# Side-chain swaps in a minibinder against a DUF1318 protein

The target was the DUF1318 domain-containing protein from Hahellaceae.

Target sequence: MSFTRLSKPLRFLAVLPAIALLSLQAWALDLEEAKNQGLIGEQPNGYVAAVVSSPEAEALVQEINAKREDAYVRVAEKNKIDVSKVGALAGKKLIEKSEPGQFVRLPNGQWQKL

Starting binder sequence: MELSKEERKERMRQFYAKKIEKLLESEDLIEKMNEEQREYFLEVMVGMAIMKLEGLFDEEDEKKFEKLMELKKRLQ

Every structure described here, and every gain, loss or lack of change in binding, was computed rather than measured.

## Trial 1: Leucine in place of Ala49

With leucine in place of the binder's Ala49, predicted binding was reduced. The alanine, in helix 2, had only grazed target Val75, and the variant could not be placed reliably on the target. Leucine's shape may have suited the space poorly. The starting design remained the parent sequence, the best so far and the basis for the next swap.

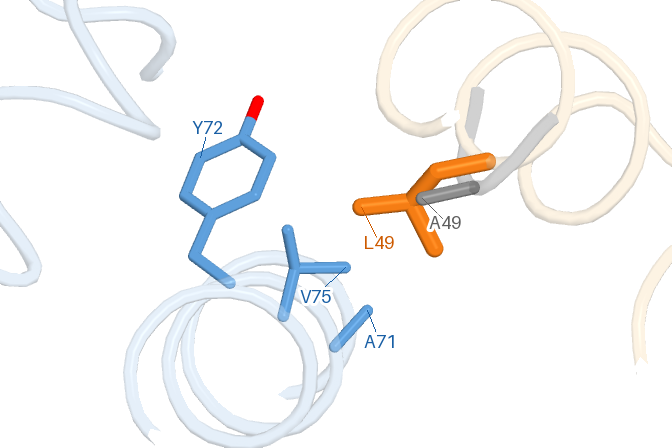
Leucine (orange) in place of binder Ala49 (gray), with target Ala71, Tyr72 and Val75 in blue. The close-ups each come from a single predicted structure, whose polar contacts are dashed; some don't hold up in repeat predictions, and the text doesn't count them.

## Trial 2: Glutamine in place of Glu43, glutamate in place of Met69

The sequence containing glutamine in place of Glu43 and glutamate in place of Met69 was predicted to bind about as tightly as before. At binder position 43, a salt bridge to target Lys93 became a hydrogen bond. Position 69 stopped packing against target Arg74 but gained a salt bridge to target Lys78. These changes may have offset each other, and neither swap was kept.

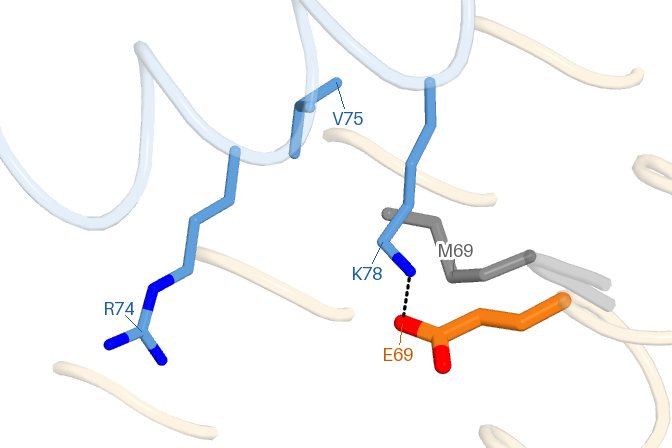
Glutamate in place of binder Met69, with target Arg74, Val75 and Lys78.

## Trial 3: Glycine in place of Lys73

Glycine in place of Lys73 merited a look, because it improved predicted binding. Both residues, in binder helix 3, made only marginal contact with target Lys78, so the contacts did not explain the gain. Removing a positive charge near that lysine may have eased repulsion. The swap entered the parent sequence.

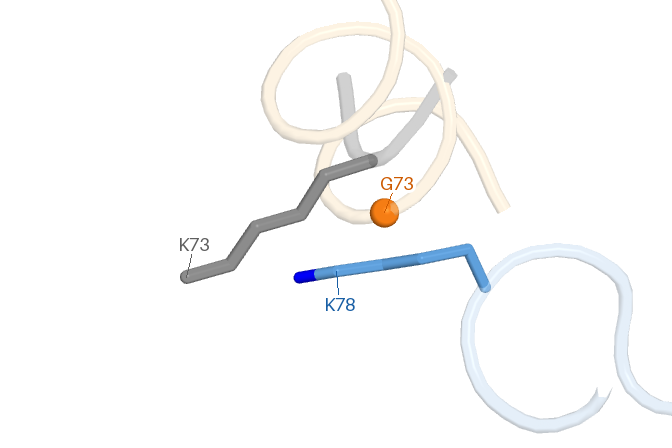
Glycine in place of binder Lys73, with target Lys78.

## Trial 4: Serine in place of Lys72

Serine in place of Lys72 left the binder about as potent as the parent sequence in the prediction. The long lysine in helix 3 had rested against target Lys78 and Asn79, which serine scarcely reached. That packing seemed dispensable, but the swap was not carried forward.

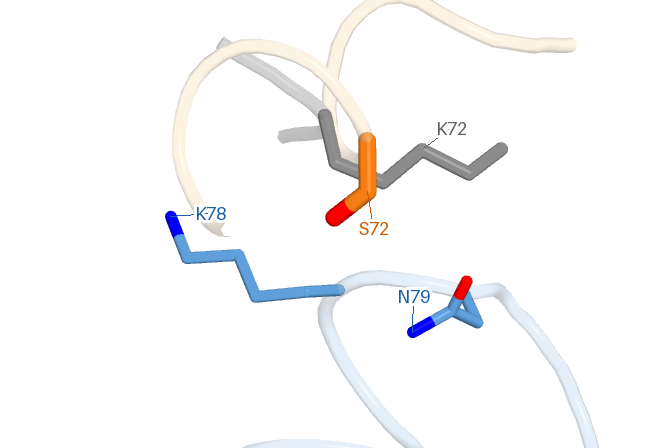
Serine in place of binder Lys72, with target Lys78 and Asn79.

## Trial 5: Glutamate in place of Lys72

The mutant with glutamate in place of Lys72 looked like a step backward in computed binding. Glutamate lay against target Lys78 and Asn79, just as lysine had. An acid beside a lysine would ordinarily be favorable, so the contacts left this loss unexplained. The binder kept Lys72.

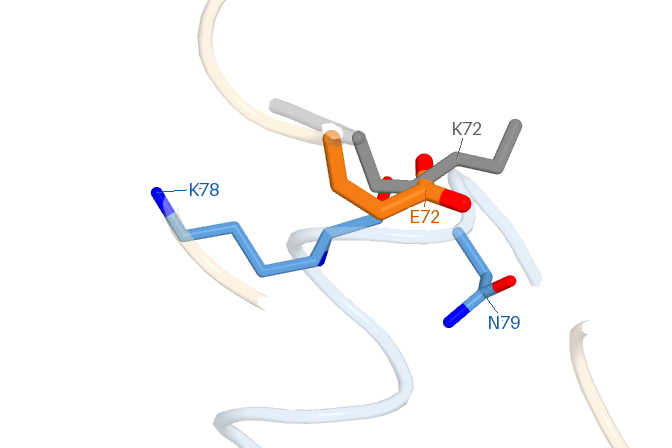
Glutamate in place of binder Lys72, with target Lys78 and Asn79.

## Trial 6: Methionine in place of Gln76

With methionine in place of Gln76, predicted binding was maintained. The glutamine, at the binder's C-terminus, had leaned on target Lys80, and methionine reached target Asn79 as well. Extra contact may count for little at a chain end, which is often mobile. The parent sequence stood.

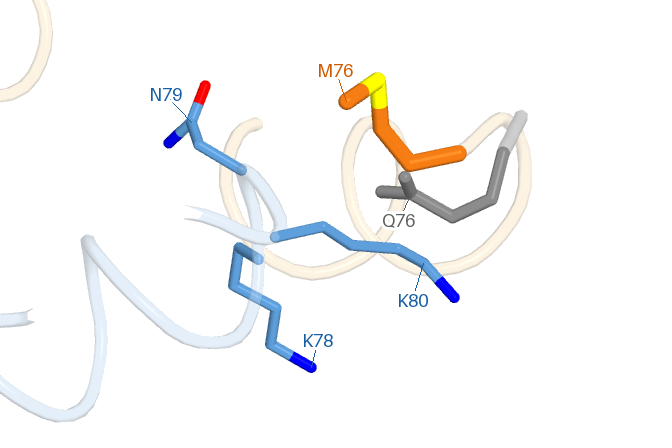
Methionine in place of binder Gln76, with target Lys78, Asn79 and Lys80.

## Trial 7: Leucine in place of Glu43

The sequence containing leucine in place of Glu43 bound with essentially unchanged tightness in the model. This helix 2 position gave up its packing and salt bridge with target Lys93 and met target Leu89 instead. Either the hydrophobic contact compensated or the bridge had contributed little. The swap was set aside.

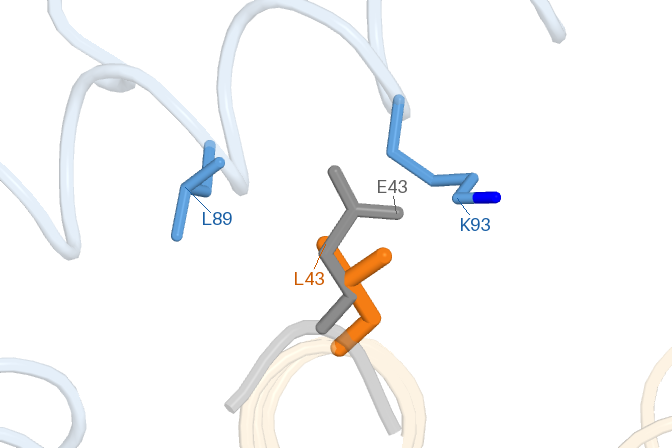
Leucine in place of binder Glu43, with target Leu89 and Lys93.

## Trial 8: Valine in place of Gln76

Valine in place of Gln76 was of interest because it did not move predicted binding. The shorter side chain only brushed target Lys80, against which glutamine had packed. Together with the methionine result, this suggested that the binder's last residue mattered little. Gln76 stayed.

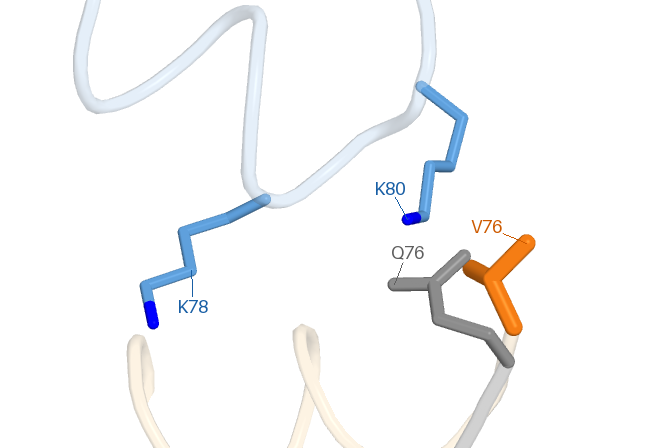
Valine in place of binder Gln76, with target Lys78 and Lys80.

## Trial 9: Lysine in place of Ile50, leucine in place of Gly73

Lysine in place of Ile50, with leucine in place of Gly73, rendered the binder far less potent in the prediction. Ile50, in helix 2, had nestled against target Ala90, Lys93 and Leu94, whereas Gly73 hardly met target Lys78. No dependable complex emerged for the variant, and it was dropped. Forcing a charge into a largely nonpolar patch was a plausible cause, although neither swap was tested alone.

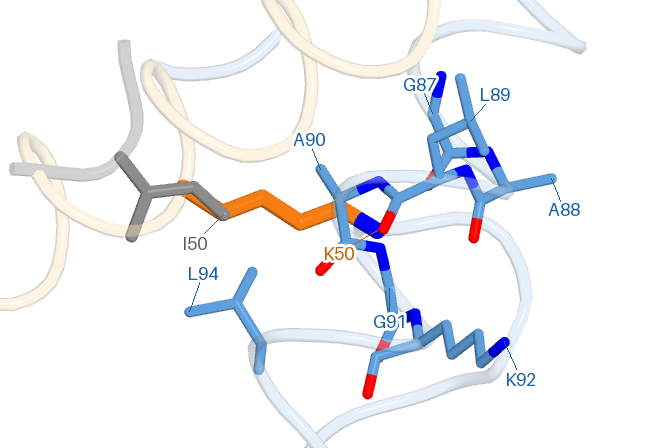
Lysine in place of binder Ile50, laid onto the parent sequence's pose, with target residues including Leu89, Ala90 and Leu94.

## Trial 10: Arginine in place of Glu43

The mutant with arginine in place of Glu43 looked neither better nor worse in computed binding. The salt bridge to target Lys93 disappeared, leaving glancing contacts with that residue and target Leu89. Tolerance of even a reversed charge implied that the bridge was not essential. The parent sequence was unchanged.

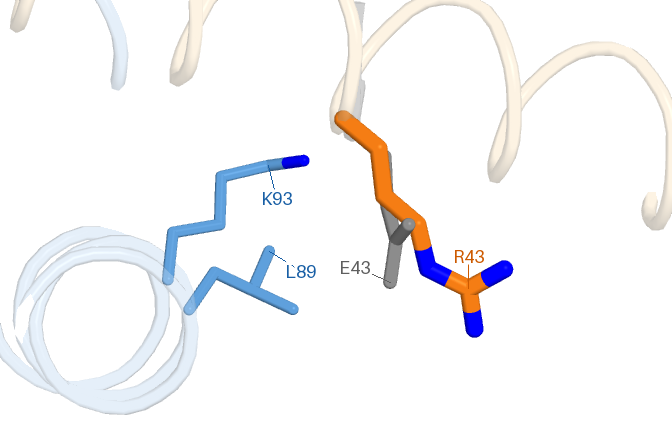
Arginine in place of binder Glu43, with target Leu89 and Lys93.

## Trial 11: Isoleucine in place of Ala49, valine in place of Lys72

With isoleucine in place of Ala49 and valine in place of Lys72, predicted binding was enhanced. Where alanine had just reached target Val75, isoleucine fitted against target Ala71, Tyr72 and Val75. Valine made lighter contact than lysine with target Lys78 and Asn79, and binder Leu42 lost its packing against target Asn79.

Better filling of the hydrophobic patch may have helped, with isoleucine, which branches nearer the backbone, fitting where leucine apparently had not. The pair did not isolate that effect, however. Both swaps joined the parent sequence.

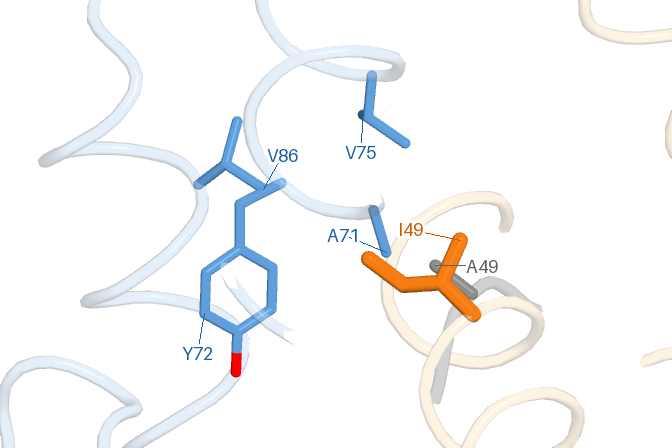
Isoleucine in place of binder Ala49, with target Ala71, Tyr72, Val75 and Val86.

## Trial 12: Tryptophan in place of Met69

The sequence containing tryptophan in place of Met69 was predicted to bind far more loosely. Both residues packed against target Arg74, Val75 and Lys78, but binder Glu66 lost its salt bridge to that arginine. Added packing by binder Leu42 and Val72 did not compensate. The bulky, rigid ring may have disturbed the seating of helix 3, and Met69 was retained.

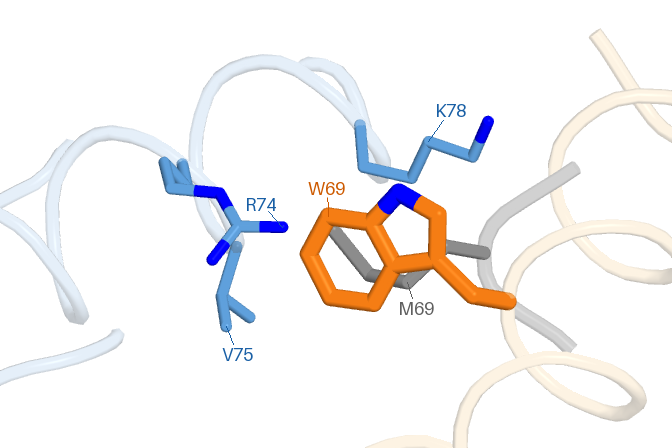
Tryptophan in place of binder Met69, with target Arg74, Val75 and Lys78.

## Trial 13: Proline in place of Glu43, asparagine in place of Glu66

Proline in place of Glu43, with asparagine in place of Glu66, deserved attention because the pair severely impaired predicted binding. The glutamates had formed salt bridges to target Lys93 and Arg74, respectively, and the variant had no trustworthy bound arrangement. Since position 43 had tolerated losing its charge, likelier causes were distortion of helix 2 by proline, loss of the Glu66 bridge, or both. Neither swap was kept.

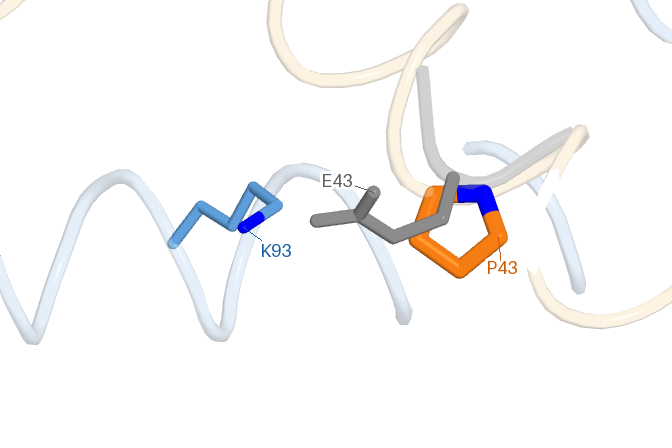
Proline in place of binder Glu43, with target Lys93.

## Trial 14: Proline in place of Met51

Proline in place of Met51 was predicted to render the binder more potent than the parent sequence. Neither residue touched the target consistently, but contacts changed elsewhere. Binder Lys5 gained a salt bridge to target Glu99, binder Ile50 traded target Ala90 for Lys97, and binder Val72 settled against target Asn79. Binder Ile49 and Leu53 both lost their packing with target Ala71.

Proline often bends a helix, so it may have acted indirectly by reshaping this end of helix 2. The swap was carried forward.

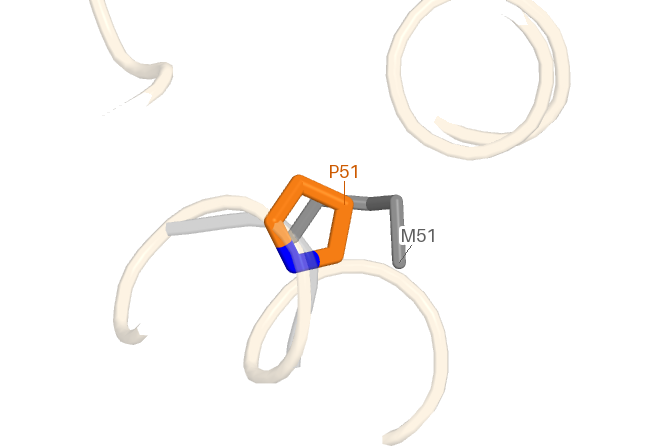
Proline in place of binder Met51, with no target residue near enough to be drawn.

## Trial 15: Glutamine in place of Met45, valine in place of Lys52

The mutant with glutamine in place of Met45 and valine in place of Lys52 looked like a large step backward in computed binding. In helix 2, position 45 exchanged nonpolar contact with target Val75 for a hydrogen bond to target Asn79, while valine removed a positive charge near target Arg74. Elsewhere, binder Lys5 lost its bridges to target Glu32 and Glu99, and binder Glu54 approached the similarly charged target Glu32. These losses may have outweighed any relief of repulsion, but neither swap could be blamed alone. Both were discarded.

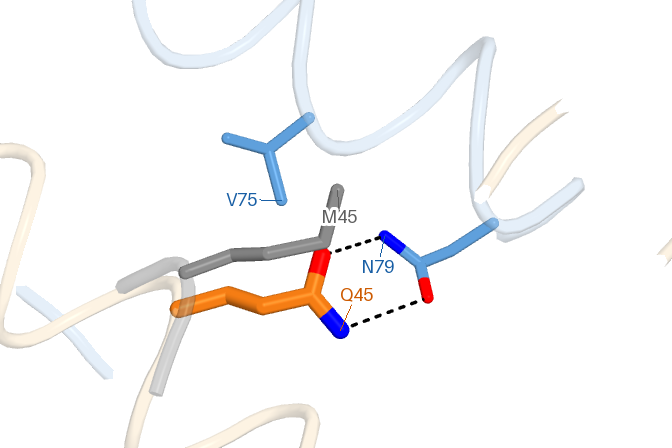
Glutamine in place of binder Met45, with target Val75 and Asn79.

## Trial 16: Lysine in place of Met69

With lysine in place of Met69, predicted binding was greatly reduced. Methionine had lain against target Arg74, Val75 and Lys78, and the variant could not be positioned with confidence. Repulsion from the two basic residues was a reasonable inference, consistent with the earlier tolerance of glutamate here in a paired swap. Met69 stayed.

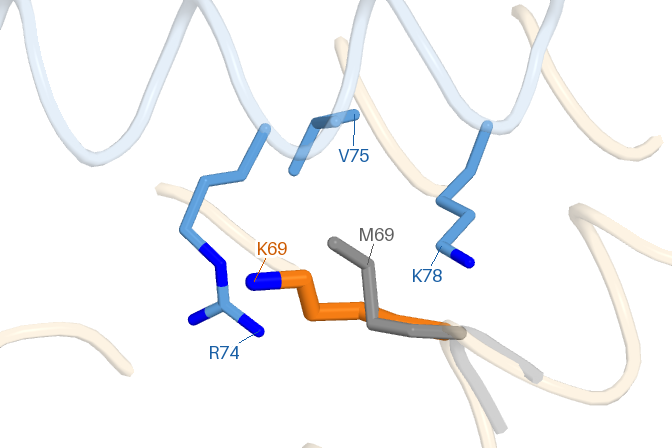
Lysine in place of binder Met69, laid onto the parent sequence's pose, with target Arg74, Val75 and Lys78.

## Trial 17: Glutamine in place of Glu54, serine in place of Gly73

The sequence containing glutamine in place of Glu54 and serine in place of Gly73 bound much more loosely in the model. Position 54, in helix 2, lost its salt bridge to target Lys97 and met target Leu31, while serine pressed against target Lys78. The binder shifted, bringing its Ile50 to target Arg68 and Tyr72 and breaking the bridges from its Lys5 to target Glu32 and Glu99. Either swap could have prompted the movement, and neither was adopted.

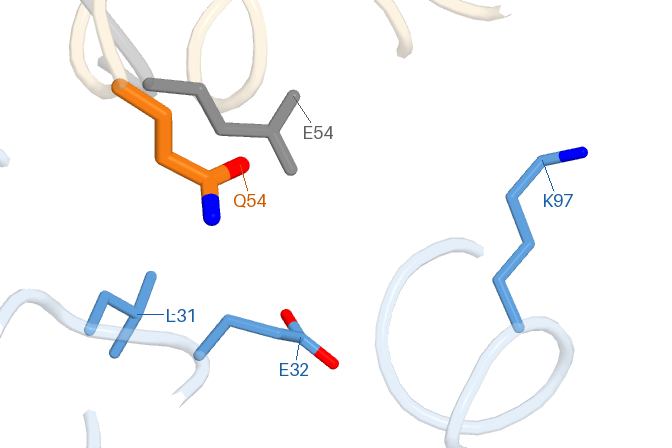
Glutamine in place of binder Glu54, with target Leu31, Glu32 and Lys97.

## Trial 18: Isoleucine in place of Val44

Isoleucine in place of Val44 was worth noting because it left predicted binding about level. Neither side chain at this helix 2 position made lasting contact with the target. Binder Val72 lost its packing against target Asn79 at no evident cost. The swap was not kept.

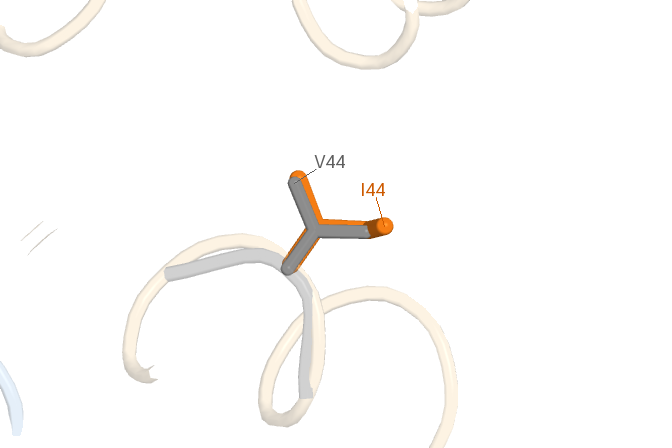
Isoleucine in place of binder Val44, with no target residue near enough to be drawn.

## The resulting design and the target's preferences

The best design came from trial 14 and carried Ile49, Pro51, Val72 and Gly73. It was predicted to bind far better than the starting design, with a confidently modelled interface.

Final binder sequence: MELSKEERKERMRQFYAKKIEKLLESEDLIEKMNEEQREYFLEVMVGMIIPKLEGLFDEEDEKKFEKLMELVGRLQ

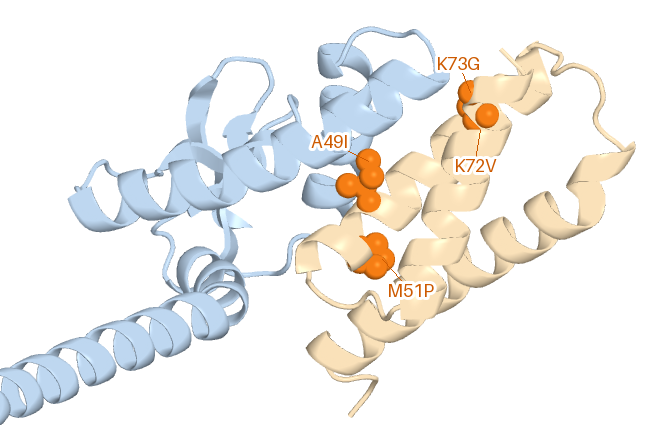
The final complex, with the target pale blue, the binder pale orange and side chains that differ from the start as orange spheres.

The predictions favored a nonpolar face on binder helix 2, where Leu42, Met45, Val46, Ile49, Ile50 and Leu53 covered a target surface including Tyr72, Val75, Leu89 and Leu94. Beside it, they favored flexible methionine at binder position 69. Complementary charges surrounded this core: binder Glu54 and Glu66 paired with target Lys97 and Arg74, while binder Lys5, Arg8 and Lys9 met the target's Glu32 and Glu99. Glycine at binder position 73 and proline at 51 were favored despite little direct contact, and positions 43 and 76 accepted varied side chains.

The predictions disfavored leucine at binder position 49, tryptophan or lysine at 69, and glutamate at 72. Less certainly, because the evidence came from paired swaps, they argued against charged or polar residues at 45 and 50, proline at 43, and removal of the negative charges at 54 and 66.